Side-chain changes in a minibinder against prolyl aminopeptidase

The target was prolyl aminopeptidase from Actinomycetes.

Target sequence: MTDWNQGIIDEFRATGGTVTNFGRGLVLLHHRGAKSGTERVSPVAAIRESDDAWFVAASKGGAPDNPAWFHNLLAHPDVEIETPDDGTVAVHAVRLEGVERDEAWERFKERSEGFRSYEAKTTRTIPVLRLSRVES

Starting binder sequence: HLSDEELRRLLKRLIRTDPRAKKLFKDFAAAFMDNSKSVNKKGEALEKYVKSVAKSLGINDEEQLERIFNQVVGELAKDLMYGLFKD

Backbone model:
């Protein structure tokens, strides 16, 4: 019996951020249920924008609905991420709009042609959030 | 008797081309990306179906099949996350 979510989390933590098949492209997002308040940890693909910021995209494989972690971050934007290079980082999540969102989304499309295919398949504008390091 | 590599290629082809396997894989992958409590149940459904097809083709090494299935699903989940999984 395979515990897919916990298996990824365990591997990330044991290796310092390297996960079979995903390389070092994941962060572990700590997020809190928008209604329940239940804390969860989810592996999410991320692009490191700078020393102090990461982008995450709510692409959900091109599905028409946004993933649950997106809604949770809008409701509770002050969270932690576990990162391959910087360990656990406290961040503040902001949904990007307009040109800022478009520029960040171009970074995902440059990372993989697959993100262009997701854009073409869905009618929703895929949200992009910036996760900015907060001072501890 | 198939090598690990031959079995991996066969299972990848099955999941990419068999409509039921593809649907079950996409359901699993969506639950995985959403950190849903249902991810393990969806993975079990995919595994059961893929194993049944493999057995109908004469592939009966349970340990090999389970091990290679898990590797394949992990690789395809990465492909789906980055948009590389073709319909």
């Amino acid at each position: 019996m395979t515990d897919w979510n916990q298996g990824i989390i365990d591997e990330f933590r044991a290796t310092g951020g390297t996960v079979t098949n995903f390389g070092r492209g994941l962060v572990l997002l700590h997020h809190r249920g928008a209604k329940s308040g239940t804390e969860r940890v989810s592996p999410v693909a991320a692009i490191r924008e700078s020393d102090d910021a990461w982008f995450v995209a709510a692409s959900k494989g091109g599905a028409p609905d946004n993933p649950a972690w997106f809604h949770n971050l809008l409701a509770h934007p002050d969270v932690e991420i576990e990162t391959p290079d910087d360990g656990t980082v406290a961040v503040h999540a902001v949904r990007l709009e307009g040109v800022e969102r478009d520029e960040a989304w171009e970074r995902f499309k440059e990372r993989s042609e697959g993100f262009r295919s997701y854009e073409a398949k869905t009618t929703r504008t895929i949200p992009v959030l910036r996760l900015s390091r907060v001072e501890s | 008797h198939l090598s690990d590599e031959e079995l991996r290629r066969l299972l990848k082809r099955l999941i990419r081309t068999d409509p039921r396997a593809k649907k079950l894989f996409k359901d699993f992958a969506a639950a995985f990306m959403d950190n849903s409590k249902s991810v393990n149940k969806k993975g079990e459904a995919l595994e059961k179906y893929v194993k049944s097809v493999a057995k109908s083709l004469g592939i009966n090494d349970e340990e090999q099949l389970e091990r290679i299935f898990n590797q394949v699903v992990g690789e395809l989940a990465k492909d789906l996350m980055y948009g590389l999984f073709k319909d």

Structures and outcomes alike were computed rather than measured, with binding judged from each predicted interface.

1. Against the starting design, the Y82->V variant lost on predicted affinity. In the binder's fourth helix, Y82 had rested against target F22, A45 and F115, with a backbone hydrogen bond to S112. With valine, the binder could not be placed reliably. The short, branched side chain probably could not span the surface that tyrosine covered.

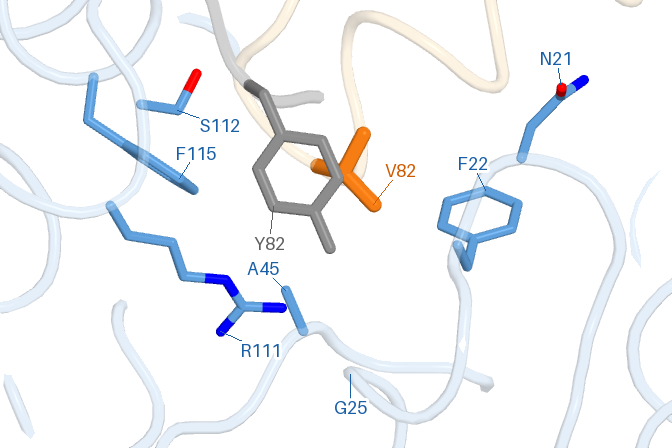
Y82->V near target F22, A45, S112 and F115, with the old side chain in gray, the new one in orange and target residues in blue. Each close-up shows one of several predicted models, with close polar atoms joined by dashes; only those that persist from model to model count as bonds in the text.

2. Judged against the starting design, the A30->L variant's modelled hold on the target was firmer. A30, in the second helix, had made no lasting target contact, whereas leucine just reached target K60 and A63. Binder F28, M33 and N40 gained contacts with target M1, G61 and T2, respectively, while binder M81 lost target L26. The longer nonpolar side chain may have helped seat the helix. The change was carried forward.

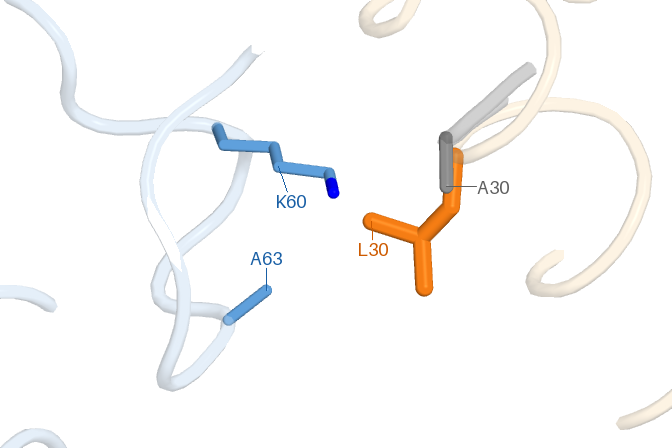
A30->L beside target K60 and A63.

3. The predicted effect of Y82->F on binding was negative relative to the best design so far. Phenylalanine kept target F22 and A45 and the backbone hydrogen bond to S112, and added G25, but no longer lay against R111, S112 or F115. New backbone hydrogen bonds from binder G83 did not compensate. The tyrosine hydroxyl may have helped hold the ring toward that side of the site.

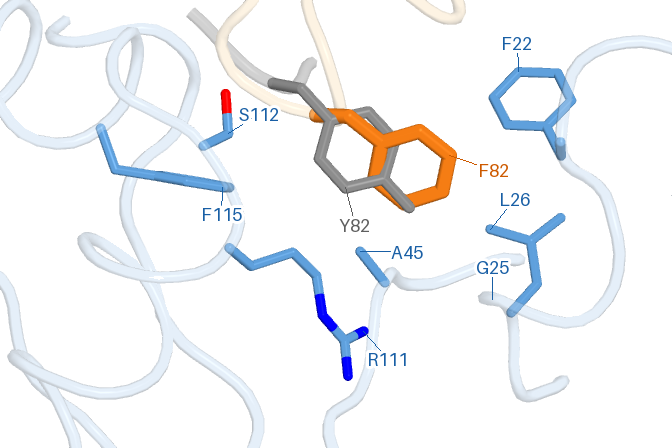
Y82->F among target F22, G25, A45, R111, S112 and F115.

4. Against the best design so far, the D79->F variant lost heavily on predicted affinity. D79, in the fourth helix, had only grazed target Y118, yet the variant gave no dependable model of the complex. That marginal contact did not explain so large a loss.

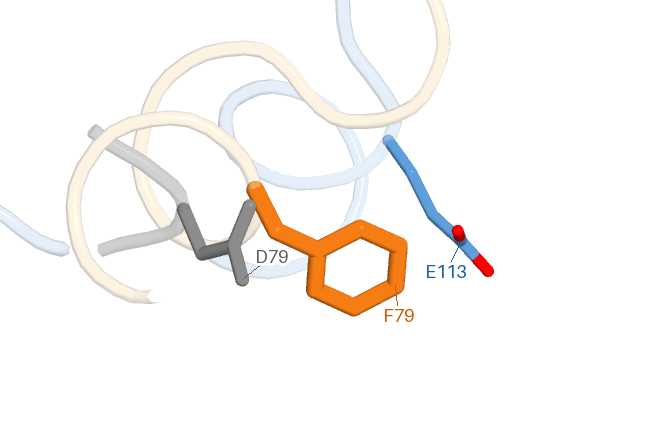
D79->F shown with target E113.

5. With Y82->V, now made in the design carrying L30, the modelled hold on the target was far looser than that of the best design so far. Here tyrosine had contacted target F22, A45, R111, S112 and F115, and valine again left the binding arrangement uncertain. Together with step 3, this suggested that the site favored both the aromatic ring and its hydroxyl.

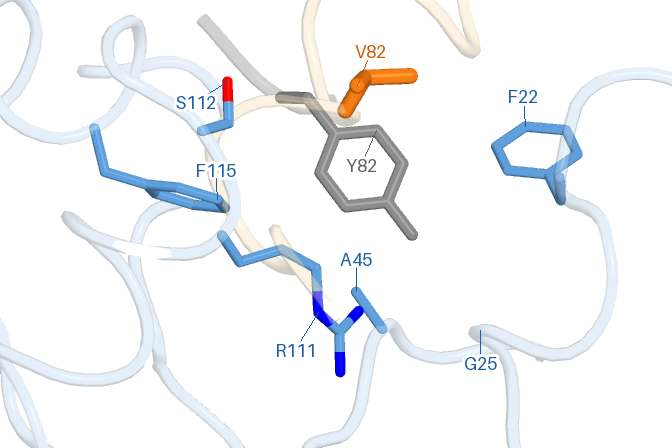
Y82->V laid onto the earlier design's pose, with target F22, A45, R111, S112 and F115.

6. The computed effect of K78->R on binding was neutral. Both long, positively charged side chains lay against target N21 and F22 from the fourth helix. Arginine added a hydrogen bond to the backbone of target N21, while binder N40 lost one to target T2. These differences may have offset each other, and K78 was retained.

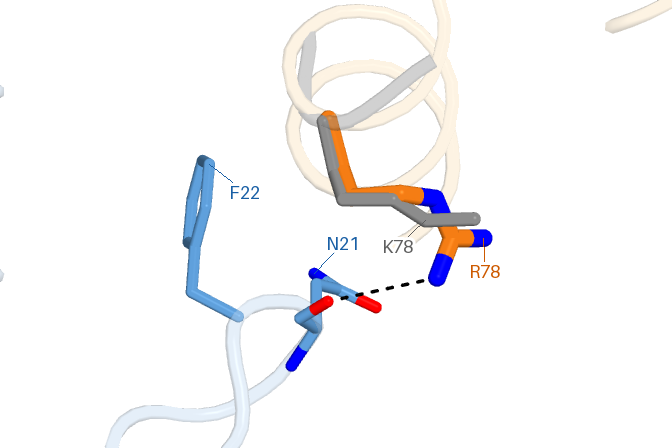
K78->R next to target N21 and F22.

7. Compared with the best design so far, the N40->T variant lost on expected affinity. N40, in the third helix, had hydrogen-bonded to the backbone of target T2 and W4 and rested against T2 and D3. Threonine only brushed target M1 and D3. Although also polar, it probably lacked the reach and geometry with which the asparagine amide engaged this backbone.

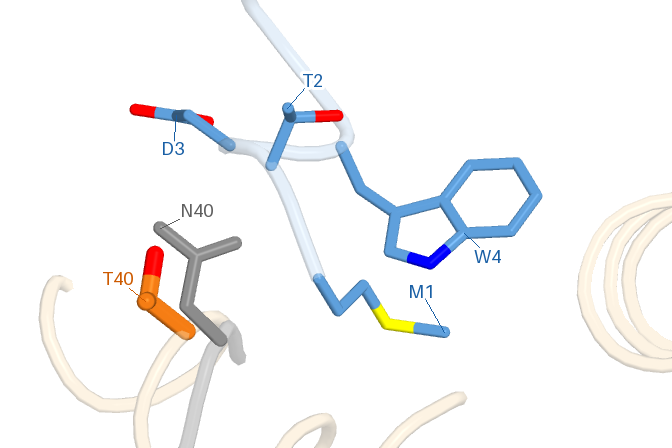
N40->T alongside target M1, T2, D3 and W4.

8. Judged against the best design so far, the F32->S variant's predicted hold on the target was far looser. From the second helix, F32 had nestled against target N5, I8 and F22. The serine variant could not be positioned with confidence. A small polar side chain would be expected to leave this largely hydrophobic patch uncovered.

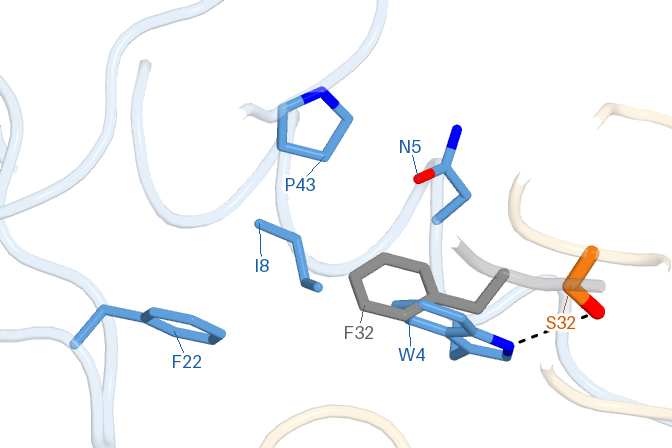
F32->S with target W4, N5, I8, F22 and P43.

9. The modelled effect of L30->E on binding was negative. Leucine's light contacts with target K60 and A63 disappeared, and glutamate found no steady partner despite the lysine's opposite charge. Binder F28, F32 and M33 also lost contacts, although N40, N70 and M81 gained some. Nonpolar contact appeared more useful here than an unpaired charge.

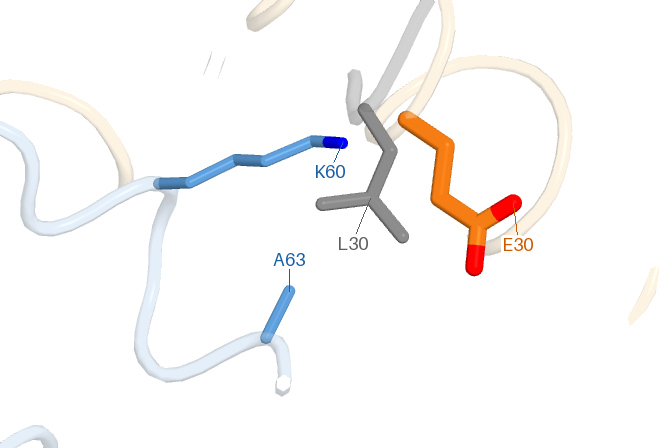
L30->E near target K60 and A63.

10. Against the best design so far, the N35->G variant won on predicted affinity by a wide margin. N35, in the loop after the second helix, had hydrogen-bonded to target N5 and S42, whereas glycine only skimmed target H31, R40, S42 and W69. Some contacts with the target's N-terminal region were lost elsewhere, but binder F32 reached target P43, D34 settled against target A68, and the M33 backbone hydrogen-bonded to target W69. Glycine's small size and backbone freedom probably let these neighbors fit more closely. The change was carried forward with L30.

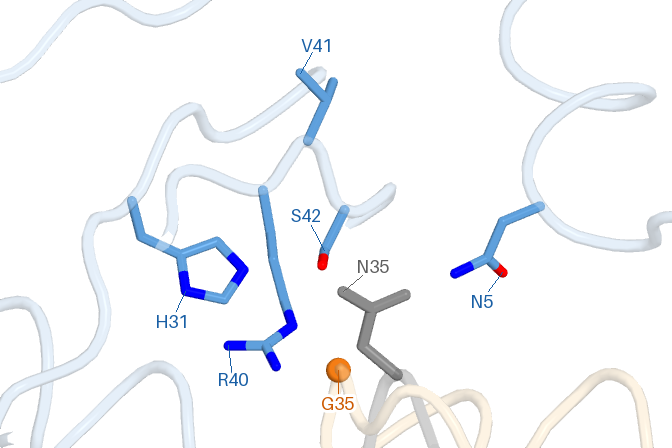
N35->G among target N5, H31, R40 and S42.

11. The D34->I variant's computed hold on the target was far looser than that of the best design so far. At the end of the second helix, D34 had formed a salt bridge with target K60, contacted P67 and hydrogen-bonded to the backbone of A68 and W69. No reliable complex emerged with isoleucine. Its lack of charge and of side-chain hydrogen bonding was a likely cause.

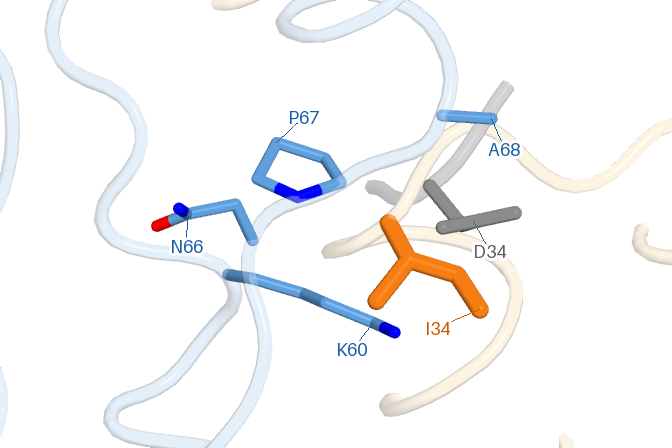
D34->I laid onto the earlier design's pose, with target K60, N66, P67 and A68.

12. The predicted effect of F32->M on binding was strongly negative. The phenylalanine ring had sat among target W4, I8, F22 and P43, while methionine made only a backbone hydrogen bond to target N5. Contacts shifted elsewhere too, with binder E47 and V73 both losing target M1. A flexible hydrophobic chain apparently could not replace the broad, flat ring.

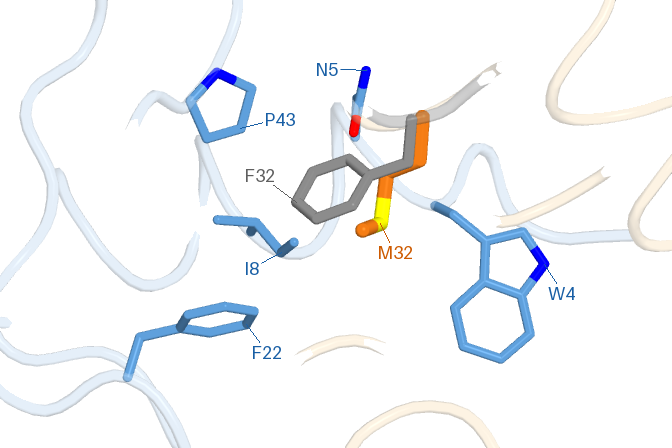
F32->M beside target W4, N5, I8, F22 and P43.

13. Against the best design so far, the F32->Q variant lost heavily on modelled affinity. With the ring removed from target W4, I8, F22 and P43, the binder's placement became uncertain. Glutamine's polar amide was probably a poor match for these nonpolar surroundings.

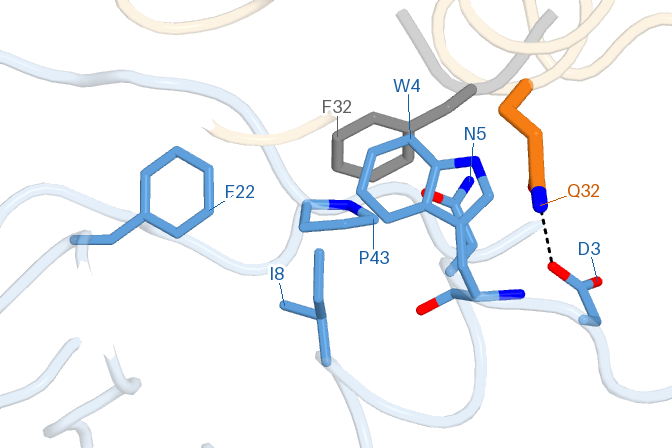
F32->Q near target W4, I8, F22 and P43.

14. Judged against the best design so far, the L30->D variant's expected hold on the target was far looser. Leucine by this stage rested against target K60. Aspartate made only glancing contact with it, and binder M33 lost target G61. As in step 9, an acidic residue formed no salt bridge, suggesting that this position was better suited to meeting the lysine's hydrocarbon stem.

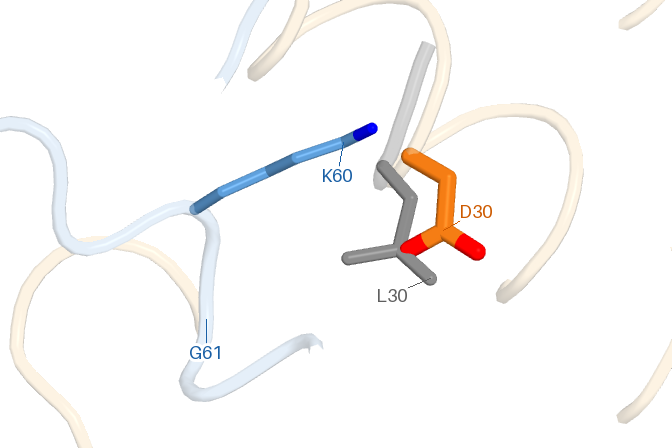
L30->D with target K60 and G61.

15. The computed effect of E75->W on binding was strongly negative. E75, in the fourth helix, had made only faint contact with target N21, and the tryptophan variant had no trustworthy bound model. Added bulk or lost surface charge may have mattered, but the contacts did not establish a cause.

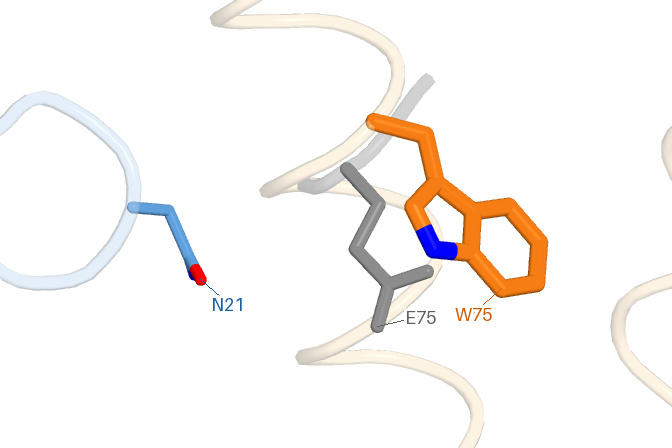
E75->W next to target N21.

16. Compared with the best design so far, the F32->I variant lost by a wide margin on predicted affinity. Replacing the ring that had contacted target W4, I8, F22 and P43 again left the complex unresolved. Since isoleucine and methionine are both hydrophobic, the patch seemed to need aromatic shape as well as nonpolar character.

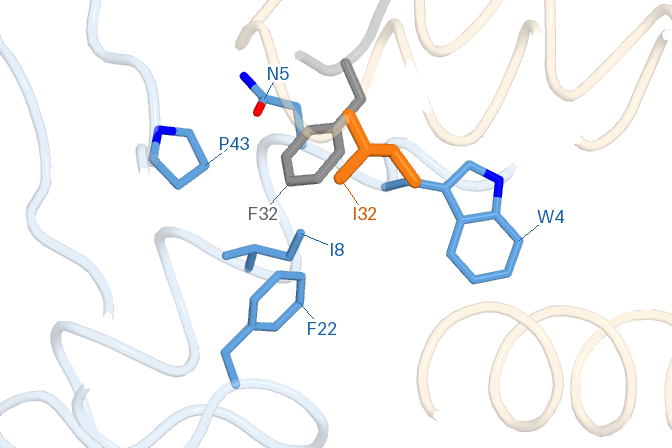
F32->I among target W4, I8, F22 and P43.

17. The F69->I variant's modelled hold on the target was neither firmer nor looser than that of the best design so far. F69, in the fourth helix, had leaned against target M1, which isoleucine touched only lightly. This contact with the tip of the target chain probably contributed little. F69 was retained.

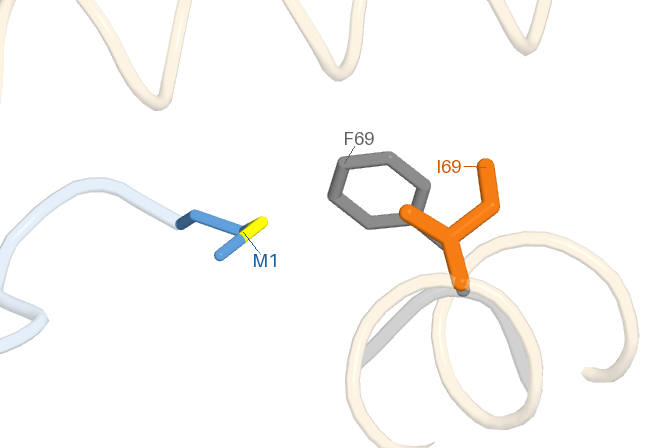
F69->I beside target M1.

18. The predicted effect of D34->E on binding was negative. Glutamate preserved the salt bridge with target K60, the contacts with P67 and A68 and the backbone hydrogen bond with W69, but lost the hydrogen bonds to A68. The loss was milder than with isoleucine, suggesting that the charge helped and that aspartate's shorter length fitted this target loop better.

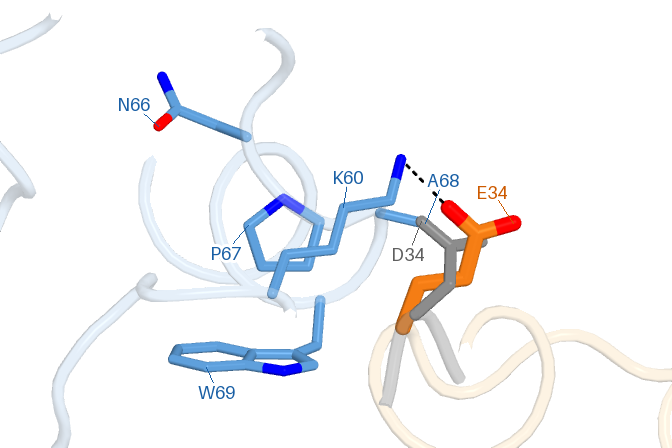
D34->E with target K60, P67, A68 and W69.

19. Against the best design so far, the L80->F variant won on predicted affinity. L80, in the fourth helix, had engaged the target through a backbone hydrogen bond to Y118. Phenylalanine kept that bond and also lay against target G61, which binder M33 no longer contacted, while binder V39 regained target W4. The flat ring probably suited the exposed backbone at this glycine. The change was kept.

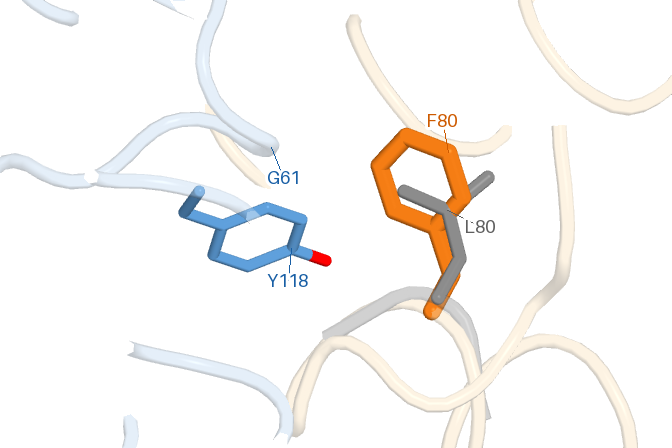
L80->F near target G61 and Y118.

The best design overall combined A30->L, N35->G and L80->F. It ranked far above the starting design in predicted binding, and its interface was modelled with confidence.

Final binder sequence: HLSDEELRRLLKRLIRTDPRAKKLFKDFALAFMDGSKSVNKKGEALEKYVKSVAKSLGINDEEQLERIFNQVVGELAKDFMYGLFKD

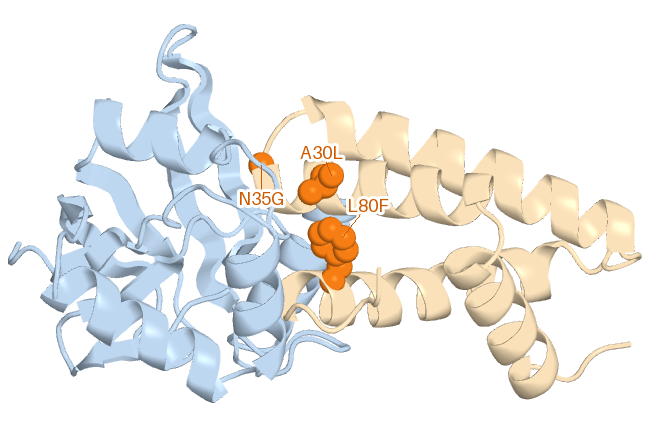
The whole final complex, with the target in pale blue, the binder in pale orange and the side chains that differ from the start as orange spheres.

Among the binder positions tested, the predictions pointed to F32, D34 and Y82 as the main anchors. They favored phenylalanine at 32 against target W4, I8, F22 and P43, a short acidic side chain at 34 for target K60 and the A68 backbone, and tyrosine at 82 against target A45, R111, S112 and F115. Asparagine at 40 added hydrogen bonds to the target's N-terminal segment. Binder F28, V39, V73 and A77 around target W4, and binder M81 against target F22, L26 and A45, supplied further nonpolar contact but were not varied.

Around these anchors, the predictions favored leucine at 30 beside target K60, glycine in the loop at 35, and phenylalanine at 80 against target G61. Arginine at 78 and isoleucine at 69 were tolerated without benefit. The predictions disfavored non-aromatic residues at 32, acidic residues at 30, a longer or nonpolar side chain at 34, threonine at 40, and removal of the hydroxyl or ring at 82. They also disfavored bulky aromatic replacements for E75 and D79, even though those binder residues had made little contact with the target.